Client: The target is a KOW domain-containing protein from Ktedonobacter: MAEEQLQLGDRVQVIGQWPKGAKGKITRFVNDSSYAESLALVVFDRPHRLKGTVYPSSWYKPGKLQRI

The starting nanobody, numbered sequentially along its chain, is: QVQLQESGGGLVQAGGSLRLSCAASGTIDGDMPFGWYRQAPGKEREFVATILPGDYKRYADSVKGRFTISRDNAKNTVYLQMNSLKPEDTAVYYCAVQNDDDDPPYYWGQGTQVTVSS

A model of the two together, with the target as the first chain:
């Protein structure tokens, strides 16, 4: 099983959290040695909306994302 | 479980300043982003600012250069310093922490009203 490292600029699909299936691009990575995993900022191809809030982007741990 | 409580809202004249506070209690994943959102009457709640560990900060374009987010980890509190306020900044301001496992993906405070008069 090949290890897949997500990188800045990658196109990804959200697979492990809302909104599952959403596509976007990683525009930021934040890593801190005191934490178990990095956080990636995904800017969605179009904003997603839930309960009166607009989400043009959201942060994800890499395990919630799949490169496409 | 996370509980968030905002304070510091109020009425201020255009050009003025306010400082909002968000006190967090309960078990908090220190890796997850804290942020501020706002909702003006008749509009959707929208992103204002976020802060992550390592002092990473991100702002909506409409507030860059005027608002500053900061964090006091010892007090489990996040702040939003709002300078050069404009009438279009009038909104209910919400503190949020992103939730890793829940759907929807955030815990929210109750909101604090900011009103900027001309």
């Amino acid at each position: 099983m090949a290890e897949e490292q997500l990188q800045l600029g990658d196109r990804v699909q959200v697979i492990g959290q809302w909104p599952k299936g959403a596509k976007g691009k990683i525009t930021r990575f934040v890593n801190d040695s005191s934490y178990a995993e990095s956080l990636a900022l995904v800017v969605f191809d179009r904003p997603h909306r839930l309960k009166g809030t607009v989400y043009p982007s959201s942060w994800y741990k890499p395990g919630k994302l799949q490169r496409i | 479980q996370v509980q968030l409580q905002e304070s510091g809202g109020g009425l201020v004249q255009a050009g003025g300043s306010l400082r909002l506070s968000c006190a967090a209690s309960g078990t908090i994943d220190g890796d997850m982003p804290f942020g501020w959102y706002r909702q003006a009457p008749g509009k959707e709640r929208e992103f204002v600012a976020t802060i992550l560990p390592g002092d990473y900060k991100r702002y909506a374009d409409s507030v860059k250069g005027r608002f500053t987010i900061s964090r006091d980890n010892a007090k489990n509190t996040v702040y939003l310093q709002m300078n050069s306020l404009k009438p279009e900044d009038t909104a209910v301001y919400y503190c949020a922490v992103q939730n890793d496992d829940d759907d929807p993906p955030y815990y929210w405070g109750q909101g604090t009203q900011v009103t900027v008069s001309s």

Consultant: All structures and binding outcomes here are computed predictions, not measurements.

Client: If a variant with M32G, P53I and D102E were built, would it bind better than the starting design, our first baseline?

Consultant: Probably not; it would fall far short. In the baseline, CDR2's P53 rests against target Y35, while CDR1's M32 and CDR3's D102 only graze the target. The variant has no reliable pose, so its contacts cannot reveal which substitution hurts.

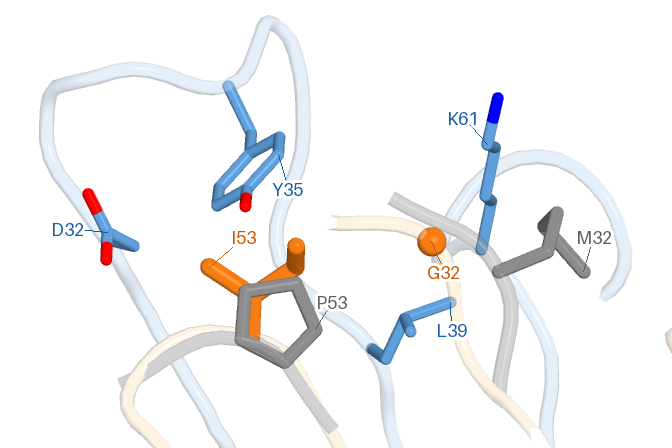
Binder P53I and M32G overlaid on the baseline pose near target D32, Y35, L39 and K61, with old side chains gray, new ones orange and target residues blue. Here and below, any dashes link polar atoms that lie close in one sampled model; only those that persist from model to model count as bonds in the text.

Client: Does a variant with D31R and P53S hold the target more tightly?

Consultant: Seemingly not; its predicted grip loosens greatly. Both original residues lie against target Y35. Reversing a charge and replacing a rigid proline could disturb that patch, but no convincing pose emerges to confirm it.

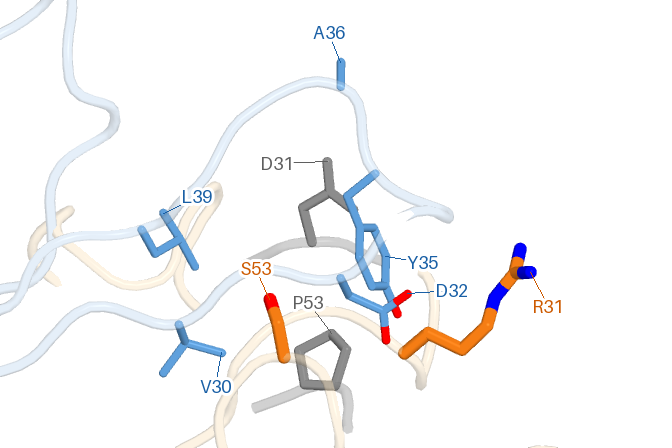
Binder D31R and P53S overlaid on the baseline pose near target Y35, A36 and L39.

Client: Should I expect G54R, R58T and P105S to boost binding?

Consultant: No, expect a decline. Binder G54 brushes target D32, R58 meets target L41, and P105 sits against target W18 and L50. Smaller polar side chains at 58 and 105 might cover those hydrophobic residues poorly, though the new pose is too uncertain to tell.

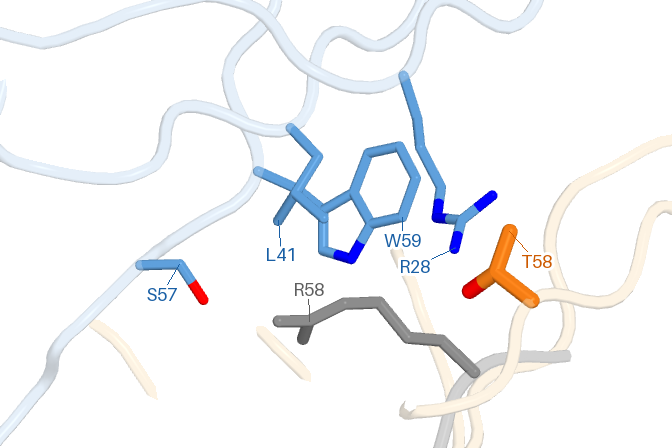
Binder R58T near target R28, L41, S57 and W59.

Client: Do G30N, D31E, P33V and D103G together give better affinity than the baseline?

Consultant: No, much poorer predicted affinity. Binder D31 leans on target Y35, and P33 on target L39 and W59, while G30 and D103 make little or no contact. Without a dependable pose, no single substitution can be blamed.

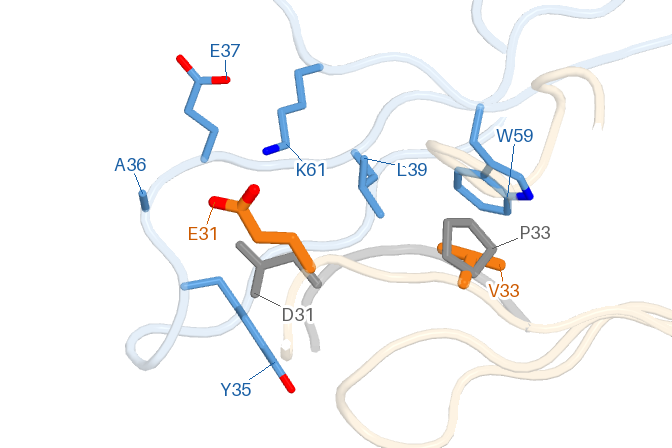
Binder D31E and P33V overlaid on the baseline pose near target Y35, L39, W59 and K61.

Client: Is P105D alone beneficial, detrimental or neutral?

Consultant: Detrimental, by prediction. The aspartate trades proline's contact with target W18 and L50 for a salt bridge to target K51. Nearby, binder Q98 leaves target W59 and binder N99 loses its backbone hydrogen bond to target Q17. Despite some gains elsewhere, the bridge apparently cannot offset the losses in this version of CDR3.

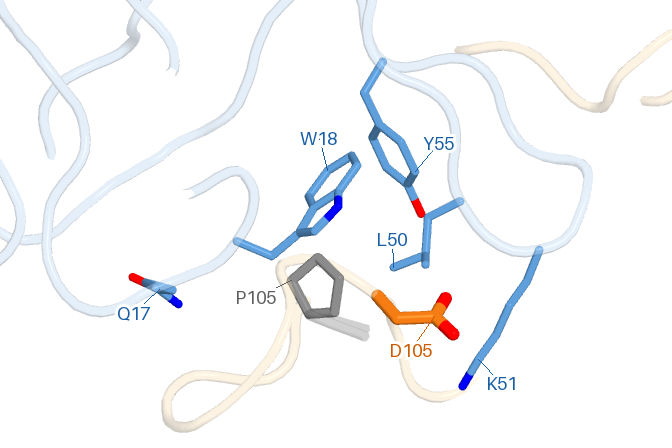
Binder P105D near target W18, L50 and K51.

Client: Would a trial of D55G beat the baseline at binding?

Consultant: Most likely, yes, and it becomes the baseline. Neither residue at this CDR2 position touches the target steadily, so contacts don't explain the gain. Glycine may let the loop turn more comfortably.

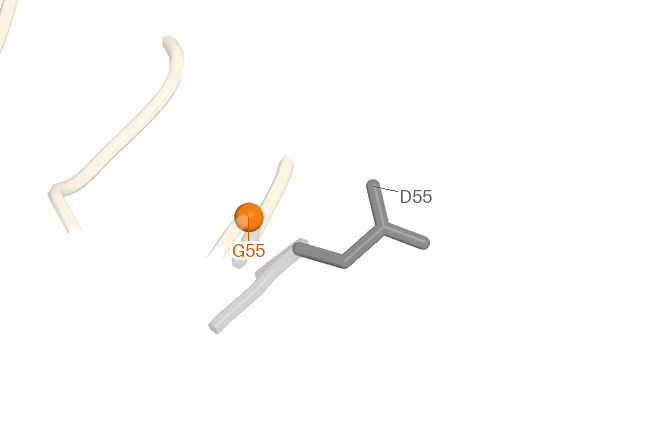
Binder D55G, with no target residue close enough to draw.

Client: Does adding P33A, N99Y and P104E tighten the hold?

Consultant: Seemingly not; the modelled hold is far looser, with no trustworthy pose. In the baseline, P33 touches target W59, N99 skims target Q17, and P104 lies against target W18 and L50. Shrinking one proline and replacing the other with a charge may sacrifice nonpolar contact.

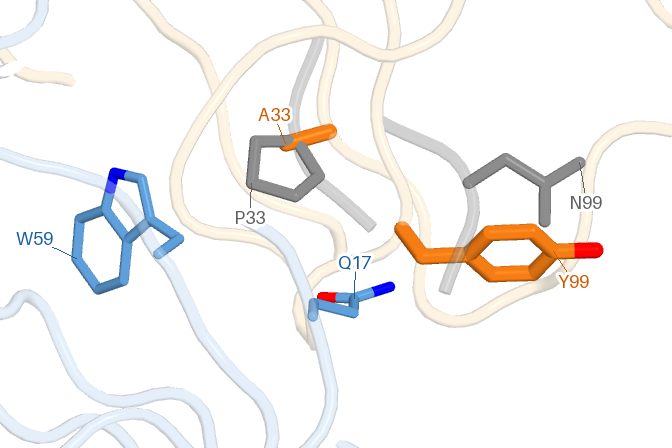
Binder N99Y and P33A overlaid on the baseline pose near target Q17 and W59.

Client: Should I expect R58N with P105D to improve binding?

Consultant: No, a decline is likely. Asparagine removes a positive charge beside target R28 but hardly reaches target L41, which the arginine covered. Binder D105 pairs with target K51, whereas the proline now touches target Q17, and binder D100 loses its salt bridge to target K64.

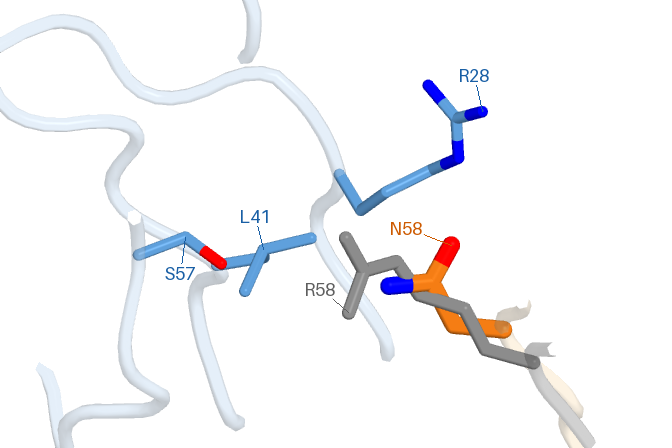
Binder R58N near target R28, L41 and S57.

Client: Would G54S, R58S, N99S and P104G raise affinity?

Consultant: No, predicted affinity is far poorer. Binder G54 and N99 have only glancing contacts, but R58 covers target L41 and P104 covers target W18 and L50. Trimming those side chains plausibly costs packing, although no credible pose shows it.

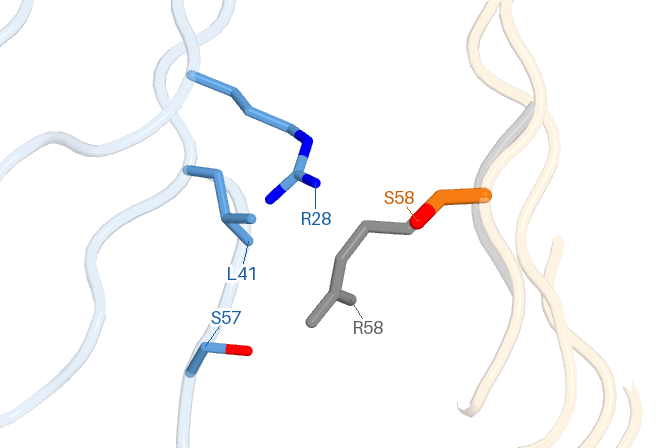
Binder R58S overlaid on the baseline pose near target R28, L41 and S57.

Client: How would you label P53G with P105D: beneficial, detrimental or neutral?

Consultant: About neutral in the prediction, so the baseline stays. Glycine gives up P53's packing and backbone hydrogen bond with target Y35. Binder D105 settles against target L50 and bridges to K51, while binder D100 again loses its bridge to target K64. Gains and losses may cancel.

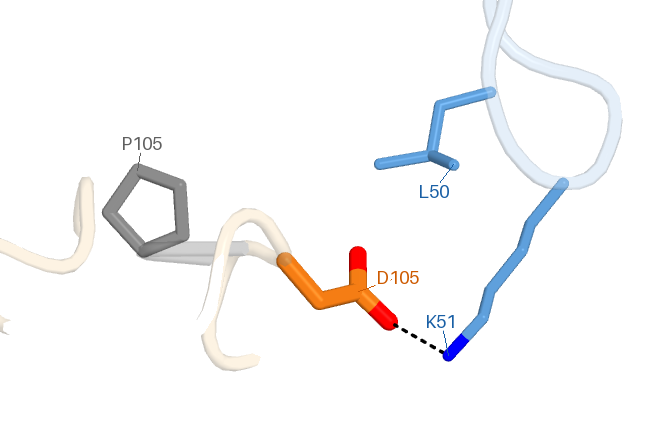
Binder P105D near target L50 and K51, with the old binder overlaid on the new pose.

Client: Would a variant with D29E, Y56W, D101N and D103E outbind the baseline?

Consultant: Probably not; it would trail far behind. Binder E29 loses the aspartate's salt bridge to target K61. Binder W56 still meets target R28 and W59, but lacks tyrosine's hydrogen bond to R28 and its contact with V30. Binder 101 still only brushes target Q17, and 103 keeps its hydrogen bond to target W18's backbone. The lost contacts are suspects, but none is tested alone.

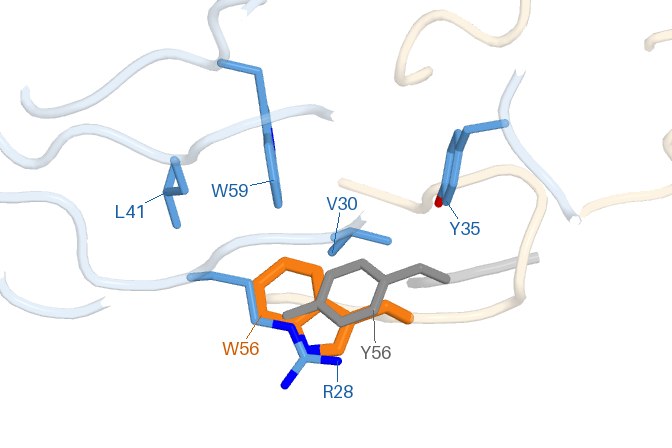
Binder Y56W near target R28, V30 and W59.

Client: Does R58N by itself grip more tightly?

Consultant: Seemingly not; the computed grip weakens. Asparagine replaces the repulsion from target R28 with a hydrogen bond, but stops packing against R28 and L41, and binder D29 loses its bridge to target K61. I infer that covering this surface matters more than relieving the repulsion.

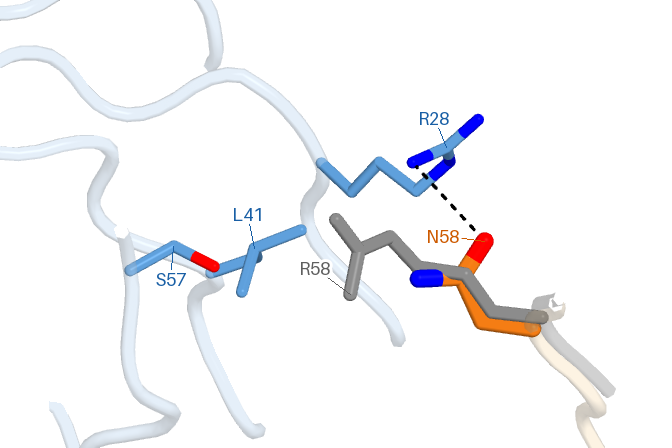
Binder R58N near target R28, L41 and S57.

Client: Should I expect a boost from D103N?

Consultant: No, expect a steep decline. Both residues touch target Q17 and hydrogen-bond to target W18's backbone, so the contacts offer no explanation. The negative charge may matter, perhaps in shaping CDR3.

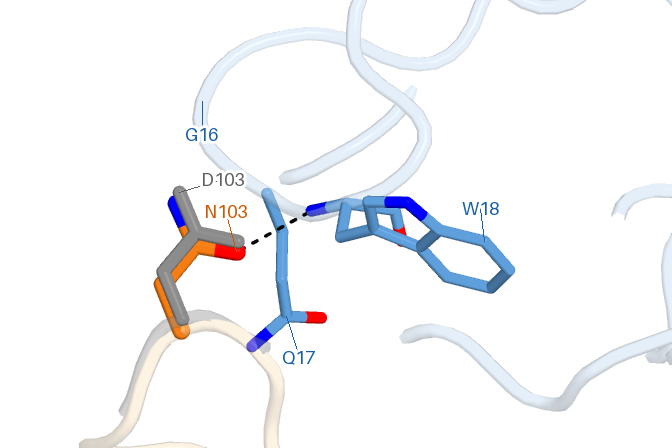
Binder D103N near target G16, Q17 and W18.

Client: Do R58Y, D100I, D101E and P105R give better affinity?

Consultant: Yes, better predicted affinity, and all are carried forward. Binder Y58 covers target L41 and W59 with no charge to repel R28. Binder I100 gives up the bridge to target K64 but lies against target Y35 and K61, while binder E101, previously peripheral, bridges to K61.

Binder R105 extends beyond proline's contact with target Q17 to W18 and Y60, hydrogen-bonding to Q17, S58 and the backbone of W59. These gains apparently outweigh losing binder D29's salt bridge, but the credit belongs to the set.

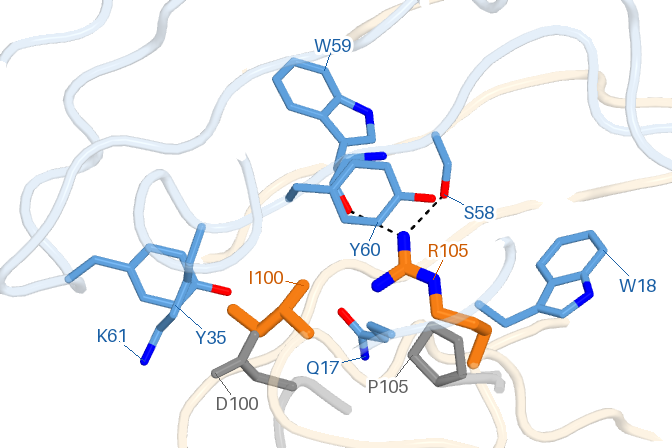
Binder D100I and P105R near target Q17, W18, Y35, S58, W59, Y60 and K61.

Client: Are P33I and R105D together beneficial, detrimental or neutral?

Consultant: Beneficial, as modelled, giving a new baseline. Binder I33 only grazes target Y35, much like the proline. Binder D105 abandons arginine's hydrogen bonds and lies against target L50 and K51, while binder I100 gains contact with target L39 and a backbone hydrogen bond to Q17. Given its earlier results, aspartate's value at 105 seems to depend on the surrounding sequence, though this trial doesn't isolate it.

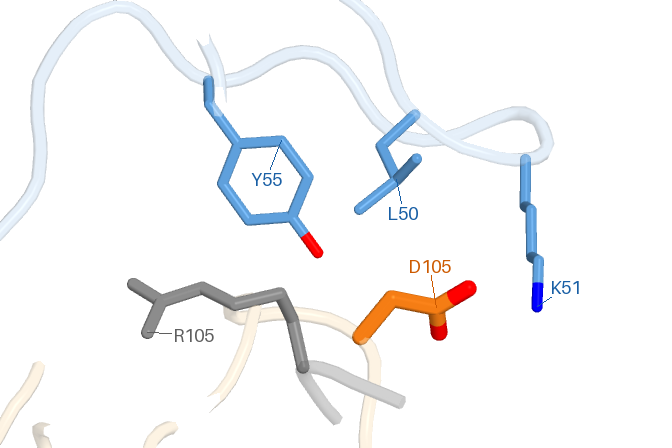
Binder R105D near target L50, K51 and Y55, with the old binder overlaid on the new pose.

Client: If D31E, P53G and E101D were added, would binding beat the baseline?

Consultant: Most likely, yes, and all are kept. Where D31 hardly touched, the longer E31 packs against target Y35, hydrogen-bonds to A36's backbone and bridges to K61. Binder G53 swaps proline's packing for a backbone hydrogen bond to target Y35, and binder M32, I33 and L52 also gain contact with that tyrosine. Binder D101 retains the bridges to target K61 and K64. The closer fit around Y35 may explain the joint gain.

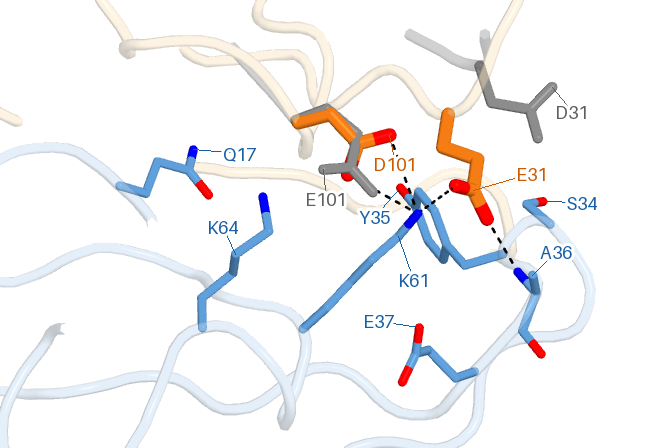
Binder D31E and E101D near target Y35, A36, K61 and K64.

Client: Does I33L hold on more tightly?

Consultant: Seemingly not; the predicted grip stays similar, so I33 remains. Leucine keeps contact with target W59 but loses Y35, while CDR2 gains backbone hydrogen bonds to target D32 and S34, perhaps compensating.

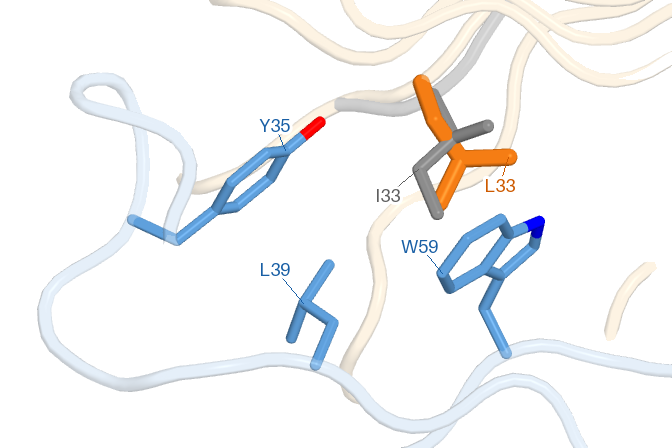
Binder I33L near target Y35, L39 and W59.

Client: Which design is best overall?

Consultant: The one carrying D31E, P33I, P53G, D55G, R58Y, D100I and P105D, predicted to bind far better than the start, with a confidently modelled interface: QVQLQESGGGLVQAGGSLRLSCAASGTIDGEMIFGWYRQAPGKEREFVATILGGGYKYYADSVKGRFTISRDNAKNTVYLQMNSLKPEDTAVYYCAVQNIDDDPDYYWGQGTQVTVSS

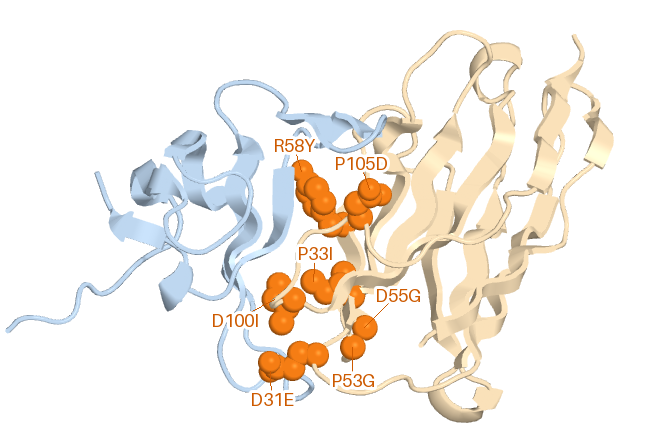
The final complex, with the target pale blue, the binder pale orange and side chains that differ from the start as orange spheres.

Client: What does this target want from a binder?

Consultant: The predictions favor nonpolar or aromatic cover for target V30, Y35, L39, L41 and W59, supplied by binder I33 (or leucine), L52, Y56, Y58 and I100. They favor acids at binder 31 and 101 facing target K61 and K64, and glycines at 53 to 55 in CDR2, which hydrogen-bonds through its backbone to target D32 and Y35.

In CDR3, they favor keeping D103 and P104 against target W18, with D105 beside target L50 and K51 once the neighboring substitutions are present. Framework Y37, E44 and R45, never varied, hold the target's stretch from R49 to Y55.

They argue against asparagine at binder 103 or 58 and, less certainly, against other small polar residues at 58 or replacing Y56 or P104. Many substitutions appear only in groups, so their individual effects remain uncertain.